# Shaping a minibinder against a Sphingomonas response regulator

The target, a two-component system response regulator from Sphingomonas: MAKKVLVVEDNELNLKLFCDLLRAHDWAAEPVRDGREAVERARAFRPDLIVMDIQMPHVTGYELILALKADAELRRIPIMAVTAYAGRDDEDRIRGAGADAYVSKPISLARFMDSVNRLA

The starting binder, 72 residues long: GREEFIKELRRLFEEGRDEEAKEVAERFVKENFLKLEDFVALVKFVEAVDDPKILDVAGNVIAERYKEVARQ

This is the structural model for those sequences.
């Protein structure tokens, strides 16, 4: 039985890459391009892991992590943040919002999958 | 081939020639990642080597090549 991952990423190429990489490691990946749908899609899909891009239009991944962790049913789902910025202050904010792991862009296969495996 | 690729990367890393290691990885990936269907096999090959430096450099190159191939 495949573990389920919700991938929230507005860039089409990144979204496809992350999903294909996760599927190569036997995850059932559900793509979400519009961050405004993320909470509803998480509730419907009931993932075992969320991969969350931080920099998105309309709503940031930071705001979404806060919303997910405030929800009684969704807060227990591990969240791996993905971000274009690797600054210590950015990482601290993301972890402070409730992210369980942090990976910088451009992603490496090794760091991405190591983080996923730690959270599974 | 694959064995020669791994041997060359290990040598270059031992000699501190990281930029040349990246160039070797770019050439290898370009030759072995021609269509999107090549992605899974290439990822599995690099992971099976079980070498953190090789996985890191090759993984970054594979991710960039993925975007080039996906645009085609």

The site comprised a helical stretch of the target from Leu13 to His25 and a neighboring loop and helix from Ile107 to Met113. It mixed nonpolar side chains, including Leu17, Leu21 and Leu109, with polar ones such as Asp20 and His25. The binder faced it with helices 3 and 4.

All structures and changes in binding described here were computed, not measured. Each candidate was made from, and compared with, the best design so far, called the reference.

## Contacts along helices 3 and 4

The L36D/L55Y/D56L variant was predicted to be strongly affinity-reducing. Binder Leu55 had rested against target Ala110, while binder Leu36 and Asp56 made only marginal contacts. The candidate could not be placed reliably on the target, leaving the responsible replacement unknown.

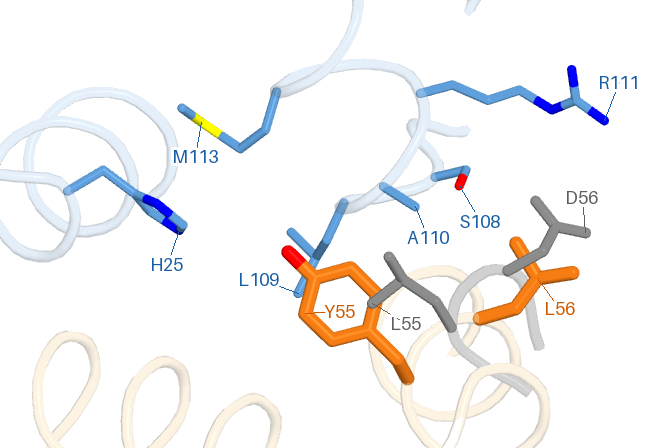
L55Y and D56L are shown near target Ser108, Ala110 and Arg111, with old side chains gray, new ones orange and target residues blue. Dashes in these pictures mark polar contacts in a single prediction; the text goes by what most predictions agree on, which may be fewer bonds.

With F39N/D56T/K67E, the modelled binder held the target far less firmly and had no dependable bound position. Binder Phe39 had covered target Leu17, Asp20 and Leu21, and binder Lys67 had hydrogen-bonded to target Asn14. A small polar asparagine probably covered those leucines poorly, although its effect was not isolated.

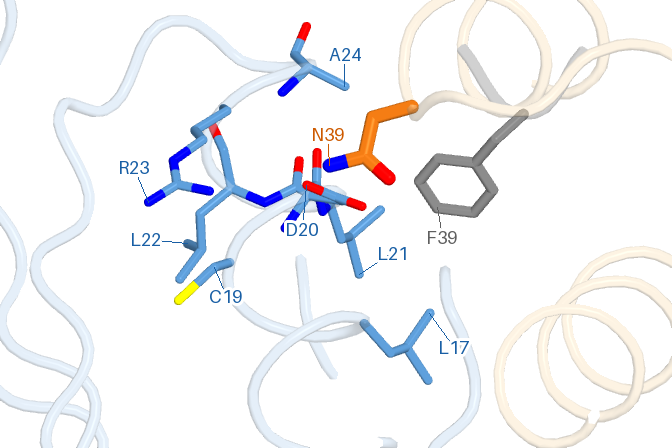
F39N is overlaid on the reference pose beside target Leu17, Asp20 and Leu21.

For predicted binding, Y66L was highly detrimental. Binder Tyr66 had lain against target Lys16, Leu17 and Asp20, hydrogen-bonding to Asp20 and the Lys16 backbone. Leucine has neither the ring nor the hydroxyl, which may explain why no clear complex emerged.

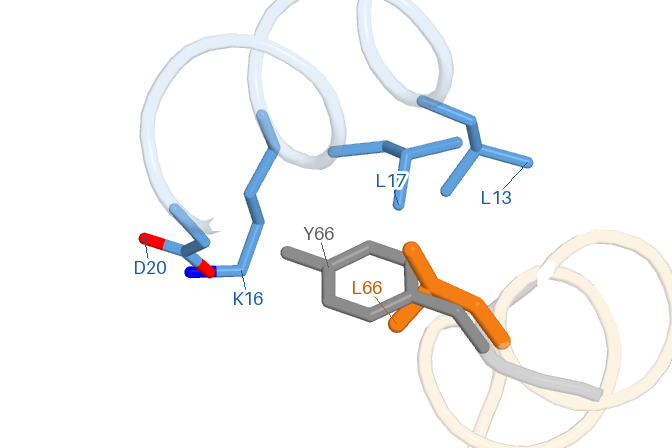
Y66L is overlaid on the reference pose beside target Lys16, Leu17 and Asp20.

Incorporating F39N/A63W/Y66L was expected to reduce affinity sharply. It removed the aromatic rings at binder positions 39 and 66 and put a bulky tryptophan where alanine had grazed target Leu17 and Ile107. Placement was uncertain, and since Y66L was damaging alone, little could be learned about the tryptophan.

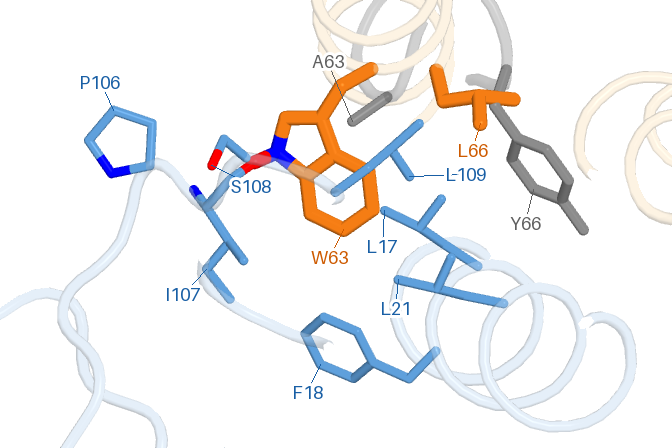
Y66L and A63W are shown with target Leu17, Leu21, Ile107 and Leu109.

The L36M/E47D/A63T variant was computed to be affinity-reducing. Binder Asp47 kept the hydrogen bond to target His25 but lost glutamate's packing against target His25 and Leu109, plausibly because it is one carbon shorter. The other replacements remained peripheral. Hydrogen bonds from binder Lys44 and Lys67 to the target also disappeared, so the cost could have been shared.

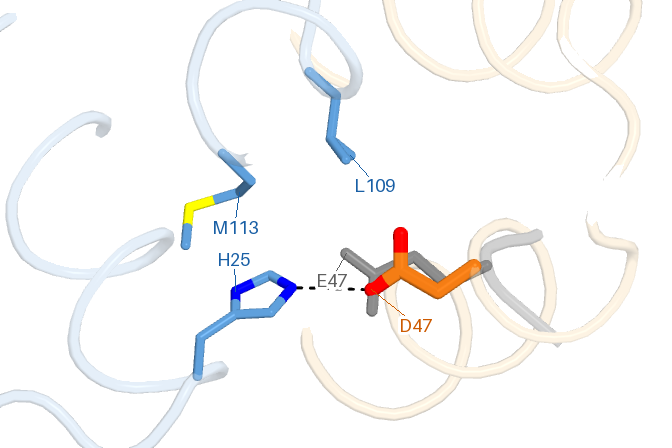
E47D is shown with target His25, Leu109 and Met113.

## Helix 3 opposite target Ala24 and His25

With V40P, the binder was predicted to hold the target more firmly, and this candidate became the reference. Valine had sat against target Ala24, whereas proline only brushed it, so that contact did not explain the gain. Proline restricts the backbone and may have adjusted how helix 3 sat.

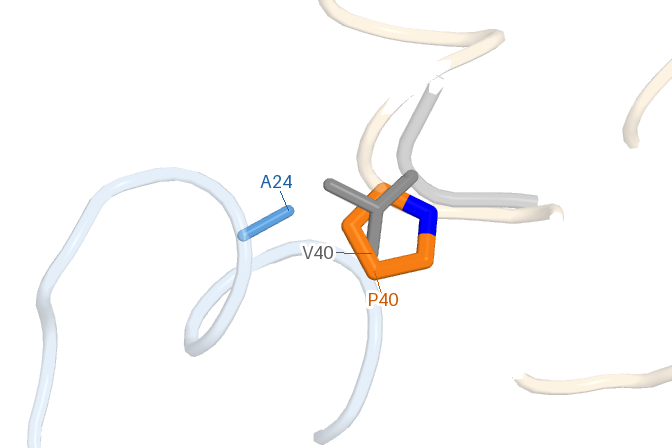
V40P is shown beside target Ala24.

For modelled binding, L36D/P40I/E47D was severely detrimental. It removed the proline beside target Ala24, shortened the glutamate bonded to target His25, and added a charge near target Lys16. Losing proline probably contributed, but there was no trustworthy complex to inspect.

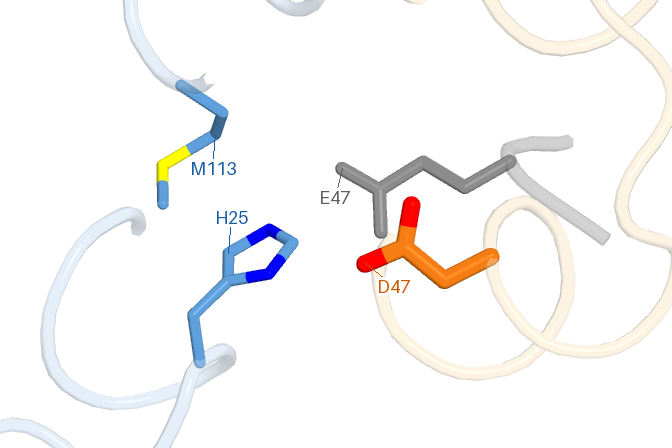
E47D is shown with target His25 and Met113.

## Helix 4 beside the target loop

Incorporating L55I/N60F/K67L left predicted affinity about the same, and the reference was retained. Binder Phe60 spread over target Pro106, Ile107, Ser108 and Arg111, and binder Leu67 met target Leu13 and Leu17, both replacing faint contacts. Binder Asp56 also gained a salt bridge to target Arg111, while binder Ile55 had less contact with target Ala110 than leucine had. Added contacts thus did not guarantee a better design.

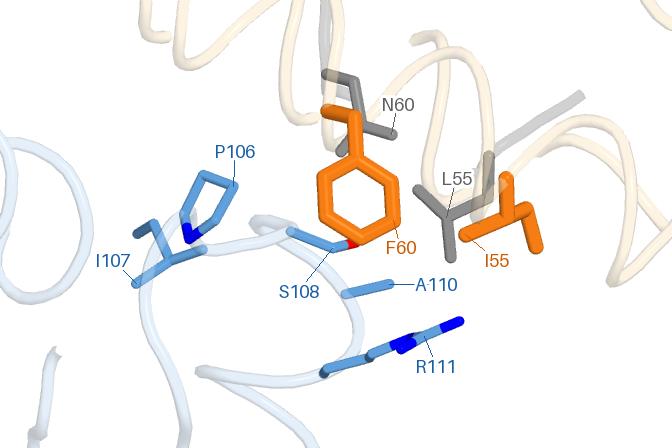
N60F and L55I are shown with target Pro106, Ile107, Ser108, Ala110 and Arg111.

## The aromatic contacts and their neighbors

The F39L/E47A/Y66I variant was strongly affinity-reducing in the prediction, with no reliable docking. It exchanged the rings against target Leu17 and Asp20 for smaller aliphatic groups and deleted the carboxylate bonded to target His25. Any of these losses could have mattered.

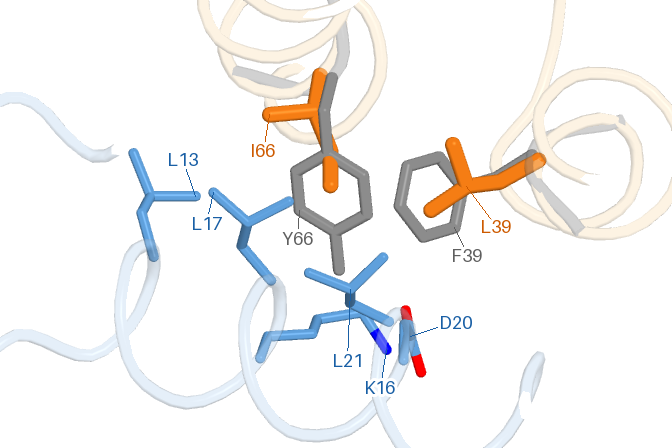
Y66I and F39L are overlaid on the reference pose near target Lys16, Leu17, Asp20 and Leu21.

With V43Y/G59L/A70W, the modelled binder held the target much less firmly. Each larger side chain extended a previously slight contact: binder Tyr43 met target Leu21 and Leu109 and hydrogen-bonded to target His25, binder Leu59 reached target Ala110, and binder Trp70 lay over target Glu12, Leu13 and Lys16. However, binder Leu55 and Ile62 lost their packing against target Ala110 and Leu109, respectively. The added bulk may have propped the surfaces apart.

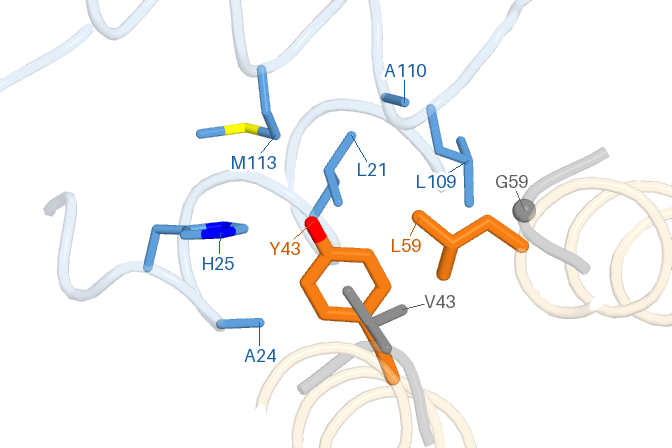
V43Y and G59L are shown with target Leu21, His25, Leu109 and Ala110.

For computed binding, Y66F was highly detrimental, leaving the bound arrangement unresolved. In the reference, binder Tyr66 hydrogen-bonded to target Asp20 and the backbone of target Lys16 and Leu17. Phenylalanine lacks only the hydroxyl, suggesting that this position needed polar bonding and that a ring alone was insufficient.

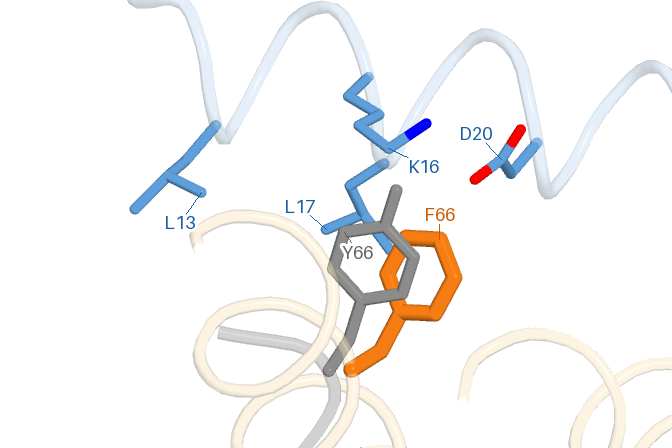
Y66F is overlaid on the reference pose beside target Lys16, Leu17 and Asp20.

## The rim of the interface

Incorporating L36W/N60L/R71I was predicted to reduce affinity greatly. Binder Leu36 and Asn60 had only skimmed the target, while binder Arg71 had leaned on target Leu13. Large nonpolar groups may have suited these edge positions poorly, but no dependable structure was available to check this.

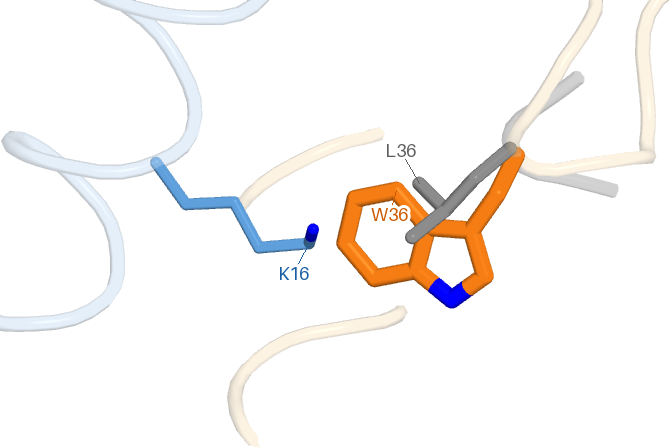
L36W is overlaid on the reference pose beside target Lys16.

The K44S variant was modelled as sharply affinity-reducing, with no settled placement. Binder Lys44 made only glancing contact with target Ala24 and His25 in the reference, too little to explain the loss. Serine favors helices less than lysine does and may have destabilized helix 3.

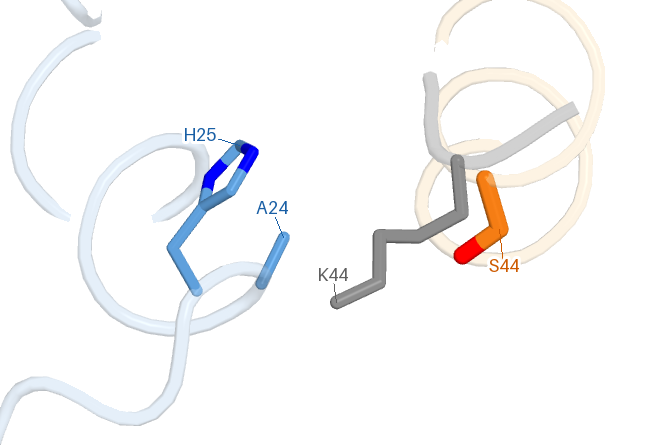
K44S is overlaid on the reference pose beside target Ala24 and His25.

With P40Y, the binder was expected to hold the target far less firmly, and its position became uncertain. Proline had lain lightly against target Ala24. Since proline had also outperformed valine, this spot seemed to prefer a compact, constrained residue.

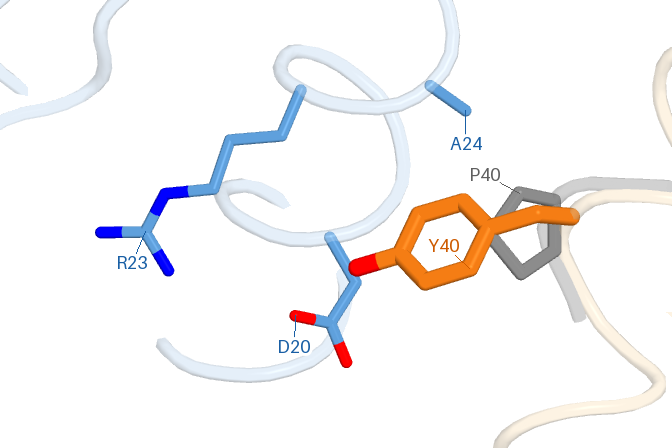
P40Y is shown with target Asp20, Arg23 and Ala24.

## Helix 4 over target Leu13, Leu17 and Asp20

For predicted binding, K35E/V43L/Y66L was very detrimental, yielding no clear complex. Binder Lys35 lay in a loop without lasting target contact, and binder Val43 had grazed target Leu21, His25 and Leu109. Losing the tyrosine could have sufficed, so the other replacements could not be judged.

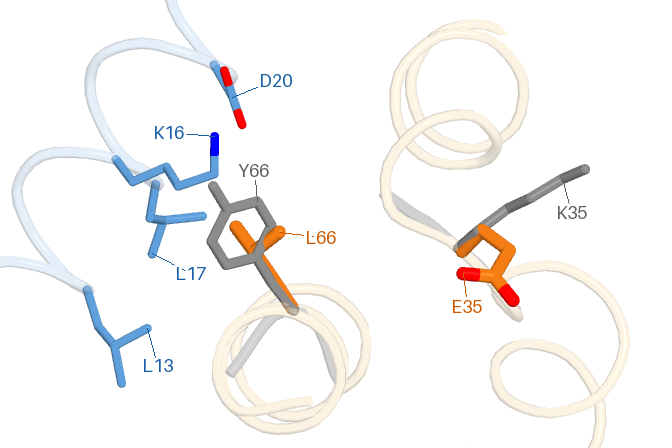
Y66L and K35E are overlaid on the reference pose, with target Lys16, Leu17 and Asp20 drawn.

Incorporating Y66L alone, now alongside binder Pro40, again reduced computed affinity steeply and left the docking undefined. The proline evidently did not compensate for removing the tyrosine's contacts with target Lys16, Leu17 and Asp20.

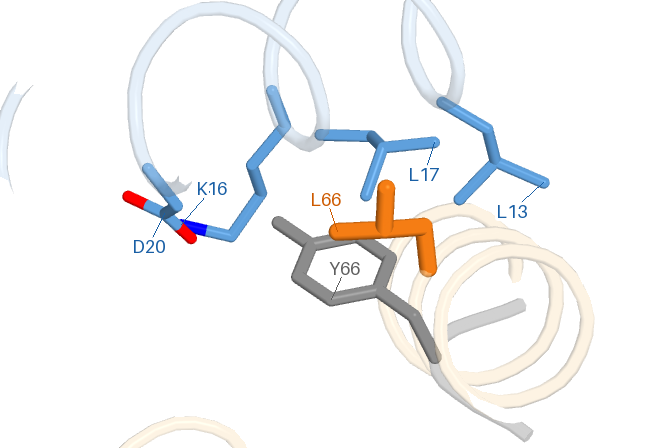
Y66L is overlaid on the reference pose near target Leu13, Lys16, Leu17 and Asp20.

The N60D/A63L/K67F variant was predicted to be affinity-enhancing and became the reference. Binder Phe67 covered target Leu13 and Leu17, where lysine had merely brushed target Asn14. Binder Leu63 kept alanine's contact with target Leu109 and added target Ile107, while binder Asp60 stayed peripheral. Binder Val43 and Glu47 also closed against target Leu109 as binder Ile62 lost that contact. Better coverage of nonpolar surface probably helped, although no replacement was tested alone.

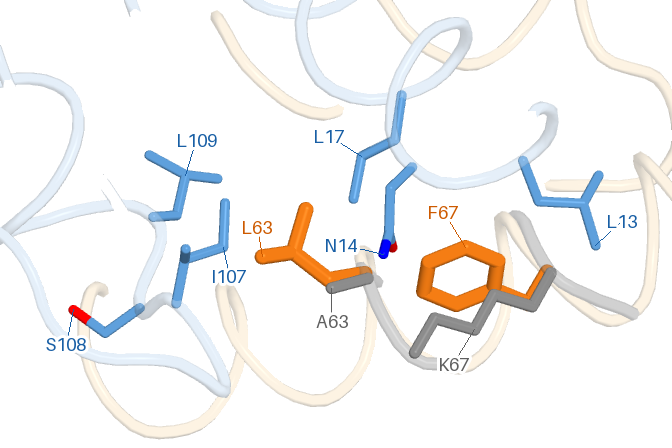
A63L and K67F are shown with target Leu13, Leu17, Ile107 and Leu109.

## The whole interface

The best design carried V40P/N60D/A63L/K67F. Its interface was confidently modelled, and its predicted binding was far better than that of the starting binder.

Its sequence: GREEFIKELRRLFEEGRDEEAKEVAERFVKENFLKLEDFPALVKFVEAVDDPKILDVAGDVILERYFEVARQ

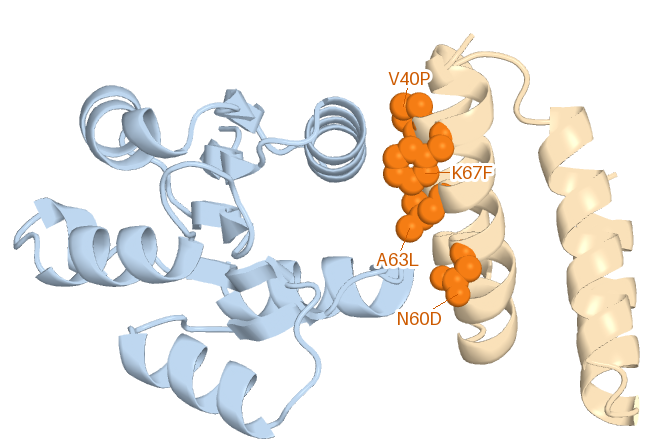
The final complex is shown with the target pale blue, the binder pale orange and the V40P/N60D/A63L/K67F side chains as orange spheres.

The predictions most clearly favored tyrosine at binder position 66, offering a ring and a hydroxyl to target Lys16, Leu17 and Asp20. Single replacements also supported binder Pro40 opposite target Ala24, and lysine over serine at binder position 44. Evidence from combined replacements favored binder Phe39 over target Leu17 and Leu21, the long acidic binder Glu47 beside target His25, and the nonpolar binder Leu63 and Phe67 against target Ile107, Leu109, Leu13 and Leu17. Binder Leu55 and Arg71 completed the interface.

The predictions disfavored removing the hydroxyl of binder Tyr66, placing a bulky ring at binder position 40, and enlarging binder positions 43, 59 and 70 together.